# Substitutions in a minibinder against a Serratia DUF6950 family protein

The target was a DUF6950 family protein from Serratia.

Target sequence: MINKIVDICQDALEQPYQLGKNDCNILVLKVIDLMCSTEYVGMCKYDTLRKGRNILKKLGVSSTFELIEQYIGFVE

Starting binder sequence: MDRIDRLIAKLKSRKGFARSAIKKSKDVKEAAEFFASSEDYFKEIADEAEDDEKITEEQKEAPETGKMLLIHLLLLMLKKMAQ

This is the structural model for those sequences.
């Protein structure tokens, strides 16, 4: 599990930023799909910030940070 | 553990990371605050545009920094979990 999450992080670091393909939201969704066996990455298609924000609203969150808290349980 | 440390070192050697405040981060909470600030700034720019416009090339550099901050946050979290 941890090594696979590191793989996701390594791949994201090695590729240039691309909204809707290699951004903060997609990175978190990849981790969620790994941990929860979901398919959110394939369902979240966007190429503008507005579309990305609307997808977050459908997931019940307002930011990438809330995605982390809700699905990964990141708390200090 | 070696792998997480190697990746963090690789991240810190990136030119964009050297310009970020993340290297001042002492714990996961501080890293999360930097991440939230970068993402919120990006969203405010989108709200001012009020439509589906793509971000400019100059704005792409700020999101690259945000991506690197998020990667650093996740790696620090994984390092904590491995303890």
């Amino acid at each position: 599990m941890i090594n696979k999450i590191v793989d996701i992080c390594q791949d994201a670091l090695e590729q240039p930023y691309q909204l809707g393909k290699n951004d903060c939201n997609i990175l978190v969704l990849k981790v969620i799909d790994l941990m929860c066996s979901t398919e959110y990455v394939g369902m979240c298609k966007y190429d503008t910030l507005r579309k990305g924000r609307n997808i977050l609203k459908k997931l019940g969150v307002s930011s990438t940070f809330e995605l982390i808290e809700q699905y990964i349980g990141f708390v200090e | 553990m070696d792998r997480i440390d190697r990746l963090i070192a690789k991240l810190k050697s990136r030119k964009g990371f050297a310009r970020s405040a993340i290297k001042k981060s002492k714990d996961v909470k501080e890293a999360a605050e930097f991440f939230a600030s970068s993402e919120d700034y990006f969203k405010e720019i989108a709200d001012e545009a009020e439509d589906d416009e793509k971000i400019t090339e100059e704005q792409k550099e700020a999101p690259e920094t945000g991506k690197m901050l998020l990667i650093h946050l996740l790696l620090l979290m994984l390092k904590k979990m491995a303890q």

All structures and effects on binding were computed predictions, plausible but not measured.

## The central interface and adjoining loop

The predicted call for binder substitution Ile55Tyr was that binding stayed flat. Neither side chain made steady contact with the target from this loop position, and the starting sequence remained the working design.

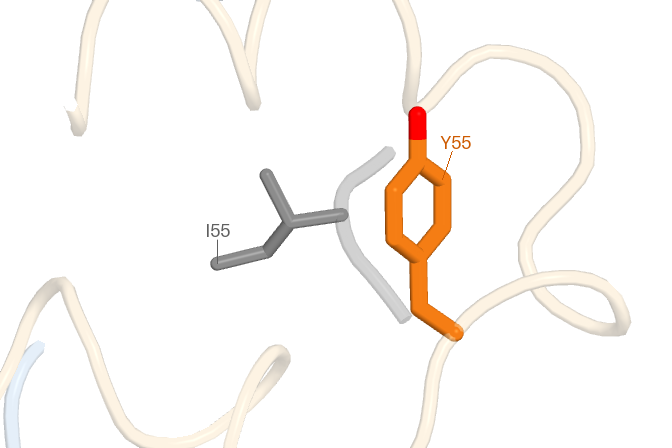
Ile55Tyr, with the old side chain gray and the new one orange; target residues, otherwise blue, were too distant to draw. Only one of the repeated predictions is pictured each time, with dashes for its possible hydrogen bonds; the discussion ignores those that don't recur across predictions.

For Phe35Tyr, the predicted outcome was a large gain of affinity. In helix 3, phenylalanine had rested against target Phe65. Tyrosine kept that contact, reached target Cys24 and hydrogen-bonded to target Thr64, while binder Glu39 gained a bond to the backbone of target Phe65. The hydroxyl probably helped seat the helix without sacrificing aromatic packing. This mutant became the working design.

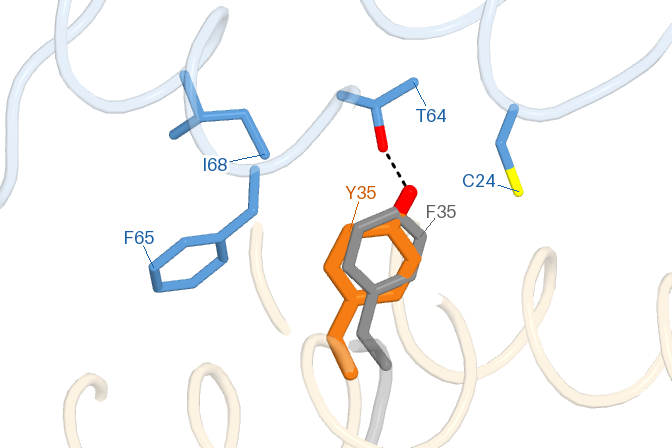
Phe35Tyr with target Cys24, Thr64, Phe65 and Ile68.

Glu64Ile was evaluated for its effect on binding, and the prediction was neutral. This helix 4 position traded a hydrogen bond to the backbone of target Tyr17 for nonpolar contact with the same residue, apparently an even exchange. It was not kept.

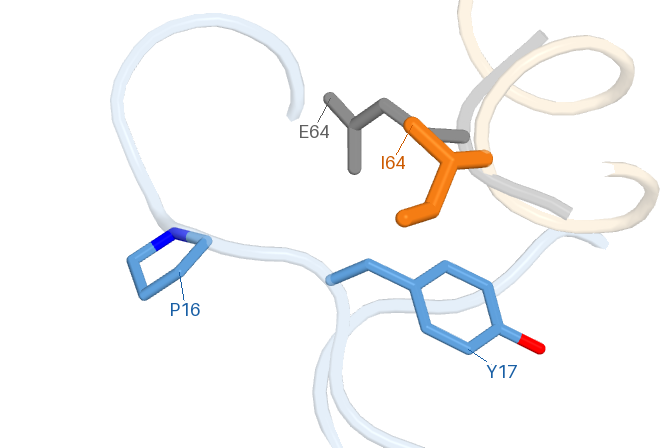
Glu64Ile with target Pro16 and Tyr17.

With Phe42Leu, predicted binding went down. Leucine still touched target Leu49, but the binder shifted and its Tyr35 lost the bond to target Thr64. The larger ring may have been needed to hold helix 3 in place, and it was retained.

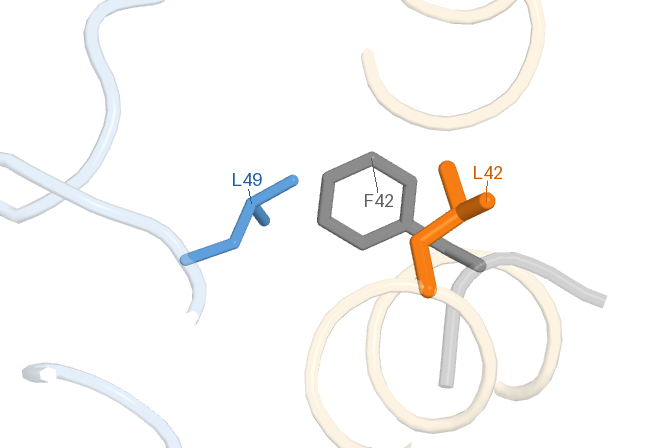
Phe42Leu with target Leu49, the old binder overlaid on the new pose.

Lys10Glu/Ala32Arg/Ala46Met/Met68Asp gave no predicted change in affinity. Binder position 10 lost its salt bridge to target Glu14, and position 68 now only grazed target Leu13, whereas the new arginine paired with target Glu69 and Glu76. Methionine at 46 met target Leu49, as alanine had. Gains and losses may have cancelled, and the set was dropped.

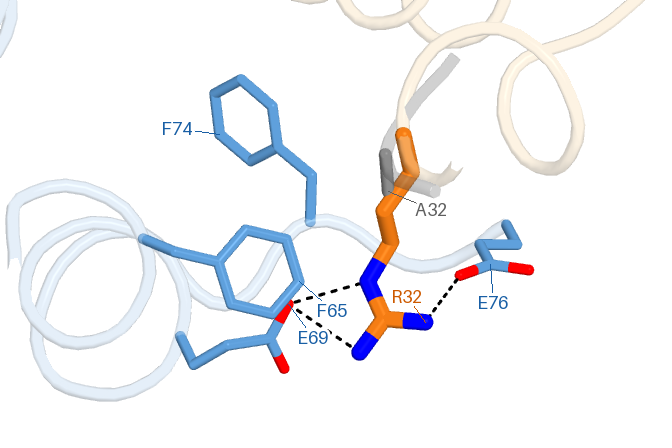
Ala32Arg with target Phe65, Glu69, Phe74 and Glu76.

The computed effect of Ala36Glu/Lys43Asp on binding was neutral. Binder position 36 stayed against target Phe65, while position 43 exchanged a marginal contact with target Ser62 for one with Arg53. As in the preceding mutant, binder Tyr35 lost its hydrogen bond without evident cost, so that bond alone may not explain the tyrosine's benefit. Neither substitution was kept.

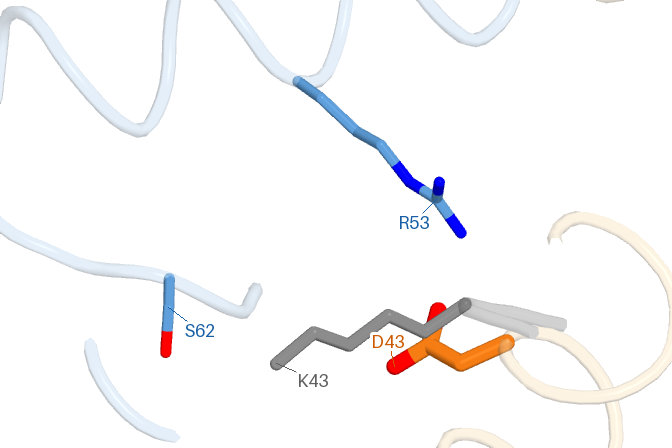
Lys43Asp with target Arg53 and Ser62.

## Helix 1 and the loop after helix 3

For Leu7Tyr/Ala49Val, predicted binding fell sharply. Binder Leu7 had lain against target Gln10, and binder Ala49 had touched target Leu49 while bonding through its backbone to target Arg50. The mutant could not be placed reliably on the target and was discarded. Either larger side chain might have caused crowding.

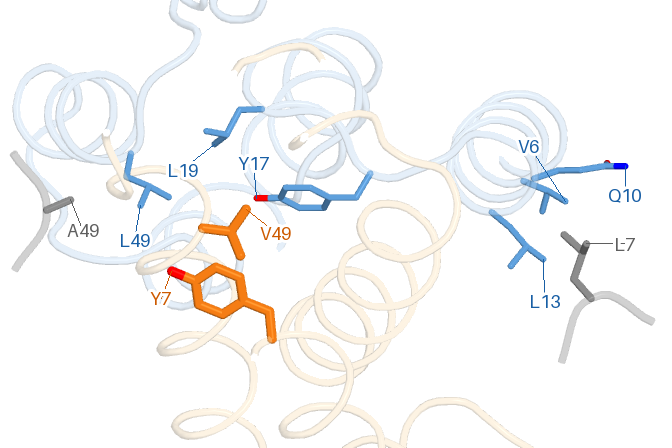
Leu7Tyr/Ala49Val laid onto the earlier pose, with target Val6, Gln10, Leu13, Tyr17, Leu19 and Leu49.

The predicted outcome for Asp52Asn was unchanged affinity. Aspartate had only brushed target Thr48, and asparagine found no steady partner, suggesting that this loop charge mattered little. The working design stood.

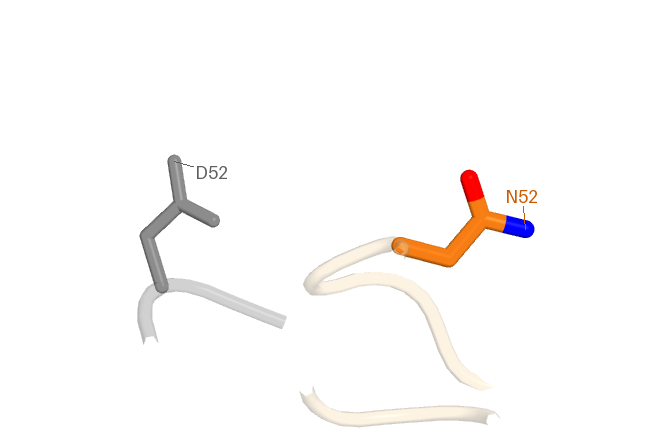
Asp52Asn, with no target residue near enough to draw.

Ile4Arg/Asp51Phe was evaluated, and the predicted effect on binding was strongly unfavorable. Binder Ile4 had covered target Val6, while binder Asp51 had formed a salt bridge with target Arg50 and a backbone hydrogen bond to target Thr48. No dependable arrangement emerged, and the pair was rejected. Placing charge against valine or removing the salt bridge could have been responsible.

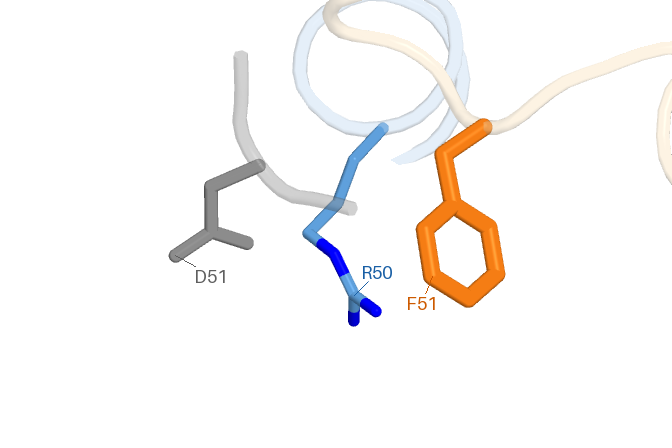
Asp51Phe laid onto the earlier pose, with target Arg50.

## The faces of helices 3 and 4 and their surroundings

The call for Leu78Arg/Lys80Arg was that modelled binding dropped steeply. Binder Leu78 had contacted target Ile5, and binder Lys80 had met target Val75 and the backbone of Glu76. The mutant's placement was uncertain, and it was set aside. A charge beside isoleucine seemed a likelier cause than the conservative change at 80, although neither was tested alone.

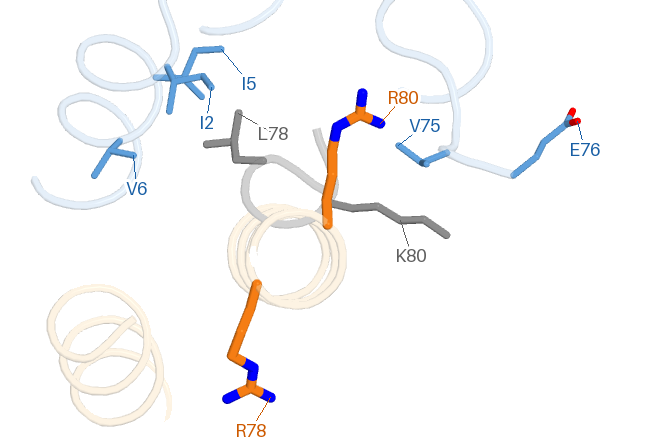
Leu78Arg/Lys80Arg laid onto the earlier pose, with target Ile2, Ile5, Val6, Val75 and Glu76.

Glu39Arg/Met77Asp produced a predicted loss of affinity. Binder Glu39 had accepted hydrogen bonds from target Thr64 and the backbone of Thr64 and Phe65; arginine, a donor, merely leaned on target Phe65. At binder position 77, aspartate gave up methionine's packing against target Ile68 and Ile72, leaving only faint contacts. Either mismatch could explain the loss, and neither substitution was kept.

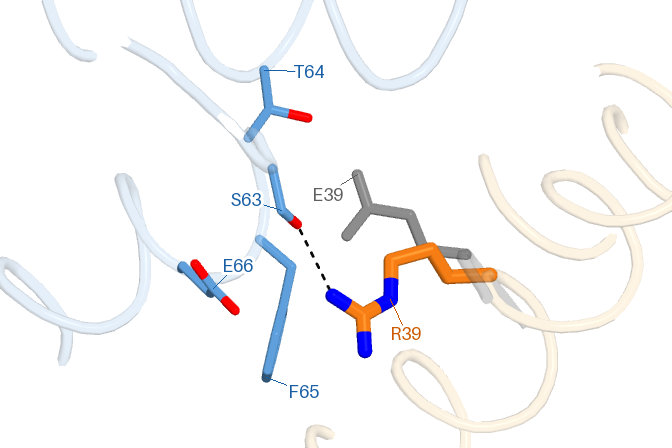
Glu39Arg with target Ser63, Thr64, Phe65 and Glu66.

Lys10Arg/Lys43Phe was assessed for binding, and the prediction was favorable. Arginine preserved the contact with target Leu13 and the salt bridge to Glu14. Where binder Lys43 had scarcely reached target Ser62, phenylalanine lay against target Arg53, Leu56 and Ser63. That added packing offered a plausible explanation, but the substitutions were not separated. Both entered the working design.

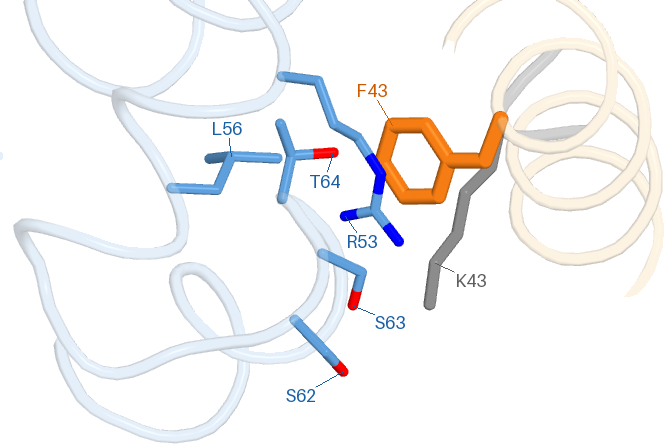
Lys43Phe with target Arg53, Leu56, Ser62, Ser63 and Thr64.

With Ile55Tyr/Leu74Phe, predicted binding was flat. The new phenylalanine kept leucine's contacts with target Cys9 and Leu27 and extended to Val28, Val31, Ile68 and Ile72. Binder Ile55 had by now settled against target Leu19 and Leu49, contacts that tyrosine largely lost. The effects may have offset each other, and the pair was not adopted.

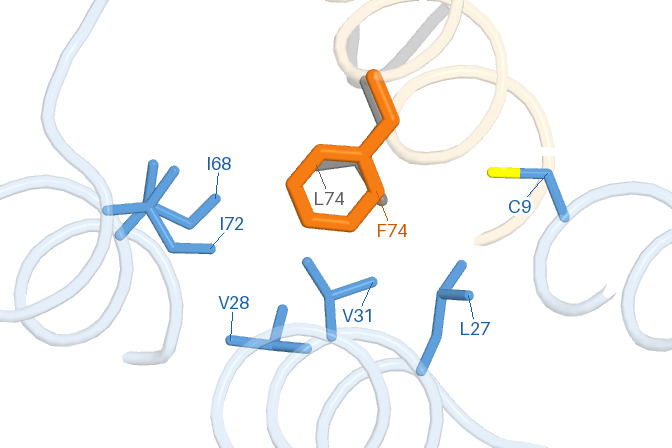
Leu74Phe with target Cys9, Leu27, Val28, Val31, Ile68 and Ile72.

For Ala36Arg, the predicted outcome was no change in affinity. Arginine touched target Phe65, as alanine and glutamate had, and found no charged partner. The position appeared tolerant, and the working design kept alanine.

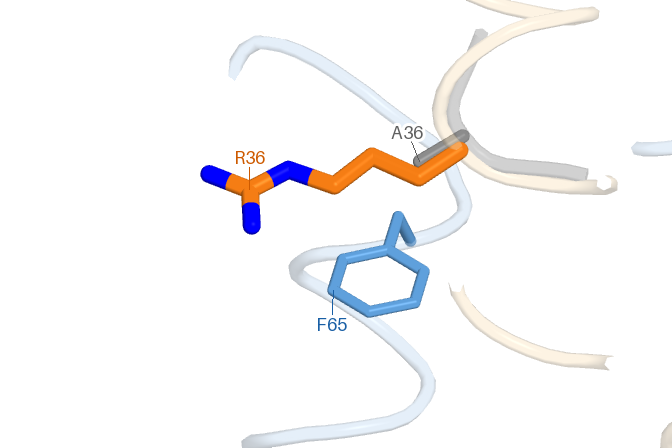
Ala36Arg with target Phe65.

Evaluation of Asp51Trp/Lys67Arg returned a neutral prediction for binding. Tryptophan replaced the salt bridge to target Arg50 with packing against target Leu49, so that bridge seemed dispensable here. Arginine preserved lysine's bonds to the backbone of target Ala12 and Gln15, and spread from target Tyr17 to Asn22, Asp23 and Cys24. The broader contact brought no evident net benefit, and neither was carried forward.

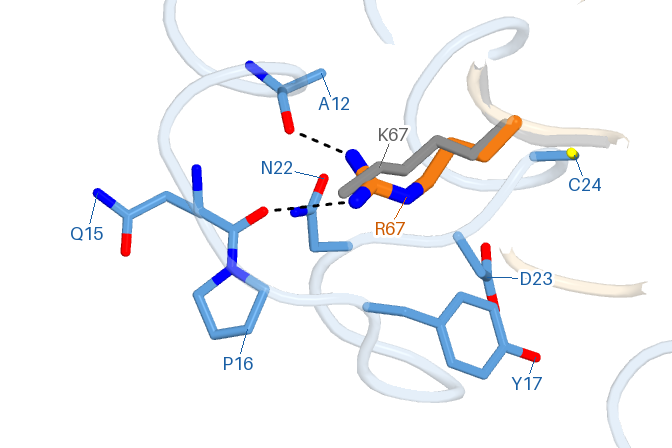
Lys67Arg with target Ala12, Gln15, Tyr17, Asn22, Asp23 and Cys24.

For Glu39Lys/Glu48Asp/Asp51Ser/Leu73Lys, predicted binding was far down. The binder shifted, and none of the new side chains held a steady contact. Binder position 39 lost its bonds to target Thr64 and Phe65, positions 48 and 51 lost a light touch and a salt bridge at target Arg50, and position 73 left target Phe74. Both mutants with a positive charge at 39 had thus fared poorly, though always alongside other substitutions. The set was rejected.

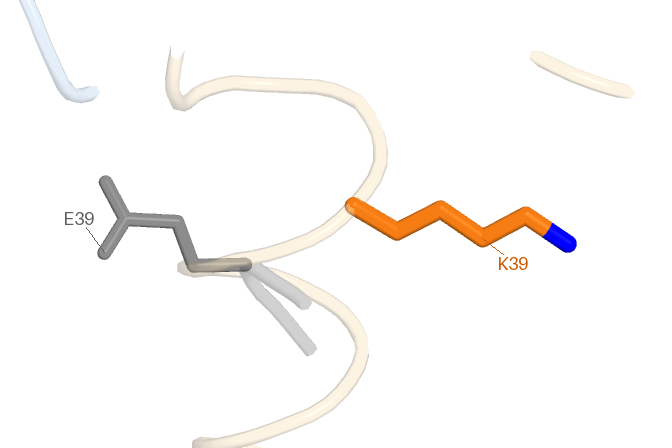
Glu39Lys, with the old binder overlaid on the new pose and no target residue near enough to draw.

Asp27Thr/Ala36Arg/Ile55Tyr/Leu78Ala gave a predicted gain of affinity. Threonine lightly touched target Glu76, where aspartate had made no steady contact and may have been repelled. Arginine stayed against target Phe65, and tyrosine withdrew from target Leu19 and Leu49; neither substitution had helped earlier.

Alanine at 78 only skimmed target Ile2 and Ile5, but binder Leu75 gained contact with target Val6, and binder Met81 with target Ile2 and Met35. The smaller residue may have let helix 4 settle closer, although no single substitution could be credited. All four entered the working design.

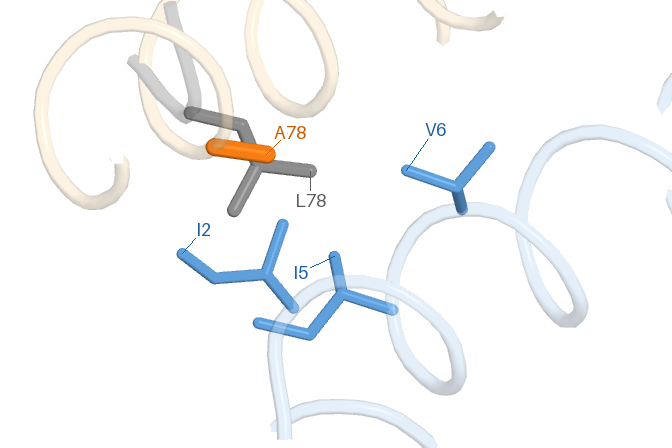
Leu78Ala with target Ile2, Ile5 and Val6.

## The whole interface

The best design carried Lys10Arg/Asp27Thr/Phe35Tyr/Ala36Arg/Lys43Phe/Ile55Tyr/Leu78Ala. It was predicted to bind far better than the start, with a confidently modelled interface.

Final binder sequence: MDRIDRLIARLKSRKGFARSAIKKSKTVKEAAEFYRSSEDYFFEIADEAEDDEKYTEEQKEAPETGKMLLIHLLLLMAKKMAQ

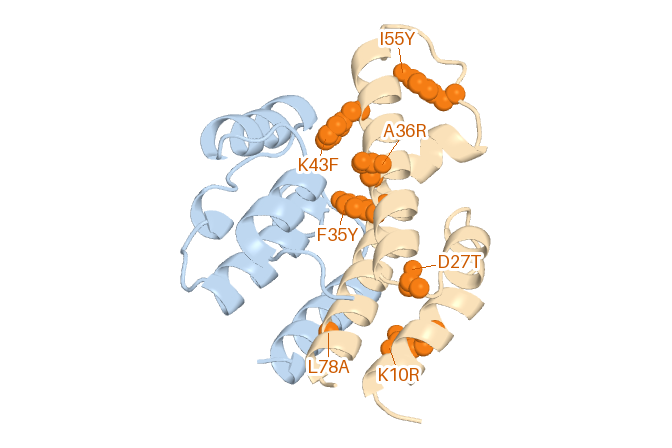
The final complex, with the target pale blue, the binder pale orange and side chains that differ from the start as orange spheres.

On binder helix 3, the predictions favored tyrosine at 35 against target Cys24, Thr64 and Phe65, the only gain traced to a single substitution. They also preferred phenylalanine to leucine at 42. Combined mutants supported a hydrogen-bond acceptor such as glutamate at 39 and an aromatic ring at 43.

On helix 4, the favored design presented nonpolar Leu70, Ile71, Leu73, Leu74, Leu75, Met77 and Met81 to the target's hydrophobic surface, with a small residue at 78 and a hydrogen-bond donor at 67 facing the target backbone. Helix 1 supplied aliphatic residues at 4 and 7, and positive charges at 3 and 10 opposite target Asp7 and Glu14.

The predictions argued against positive charge at binder position 39, charges at nonpolar positions 4, 73, 77 and 78, and added bulk at 7 and 49, although each warning came from combined substitutions. Extra contacts alone did not reliably improve predicted binding.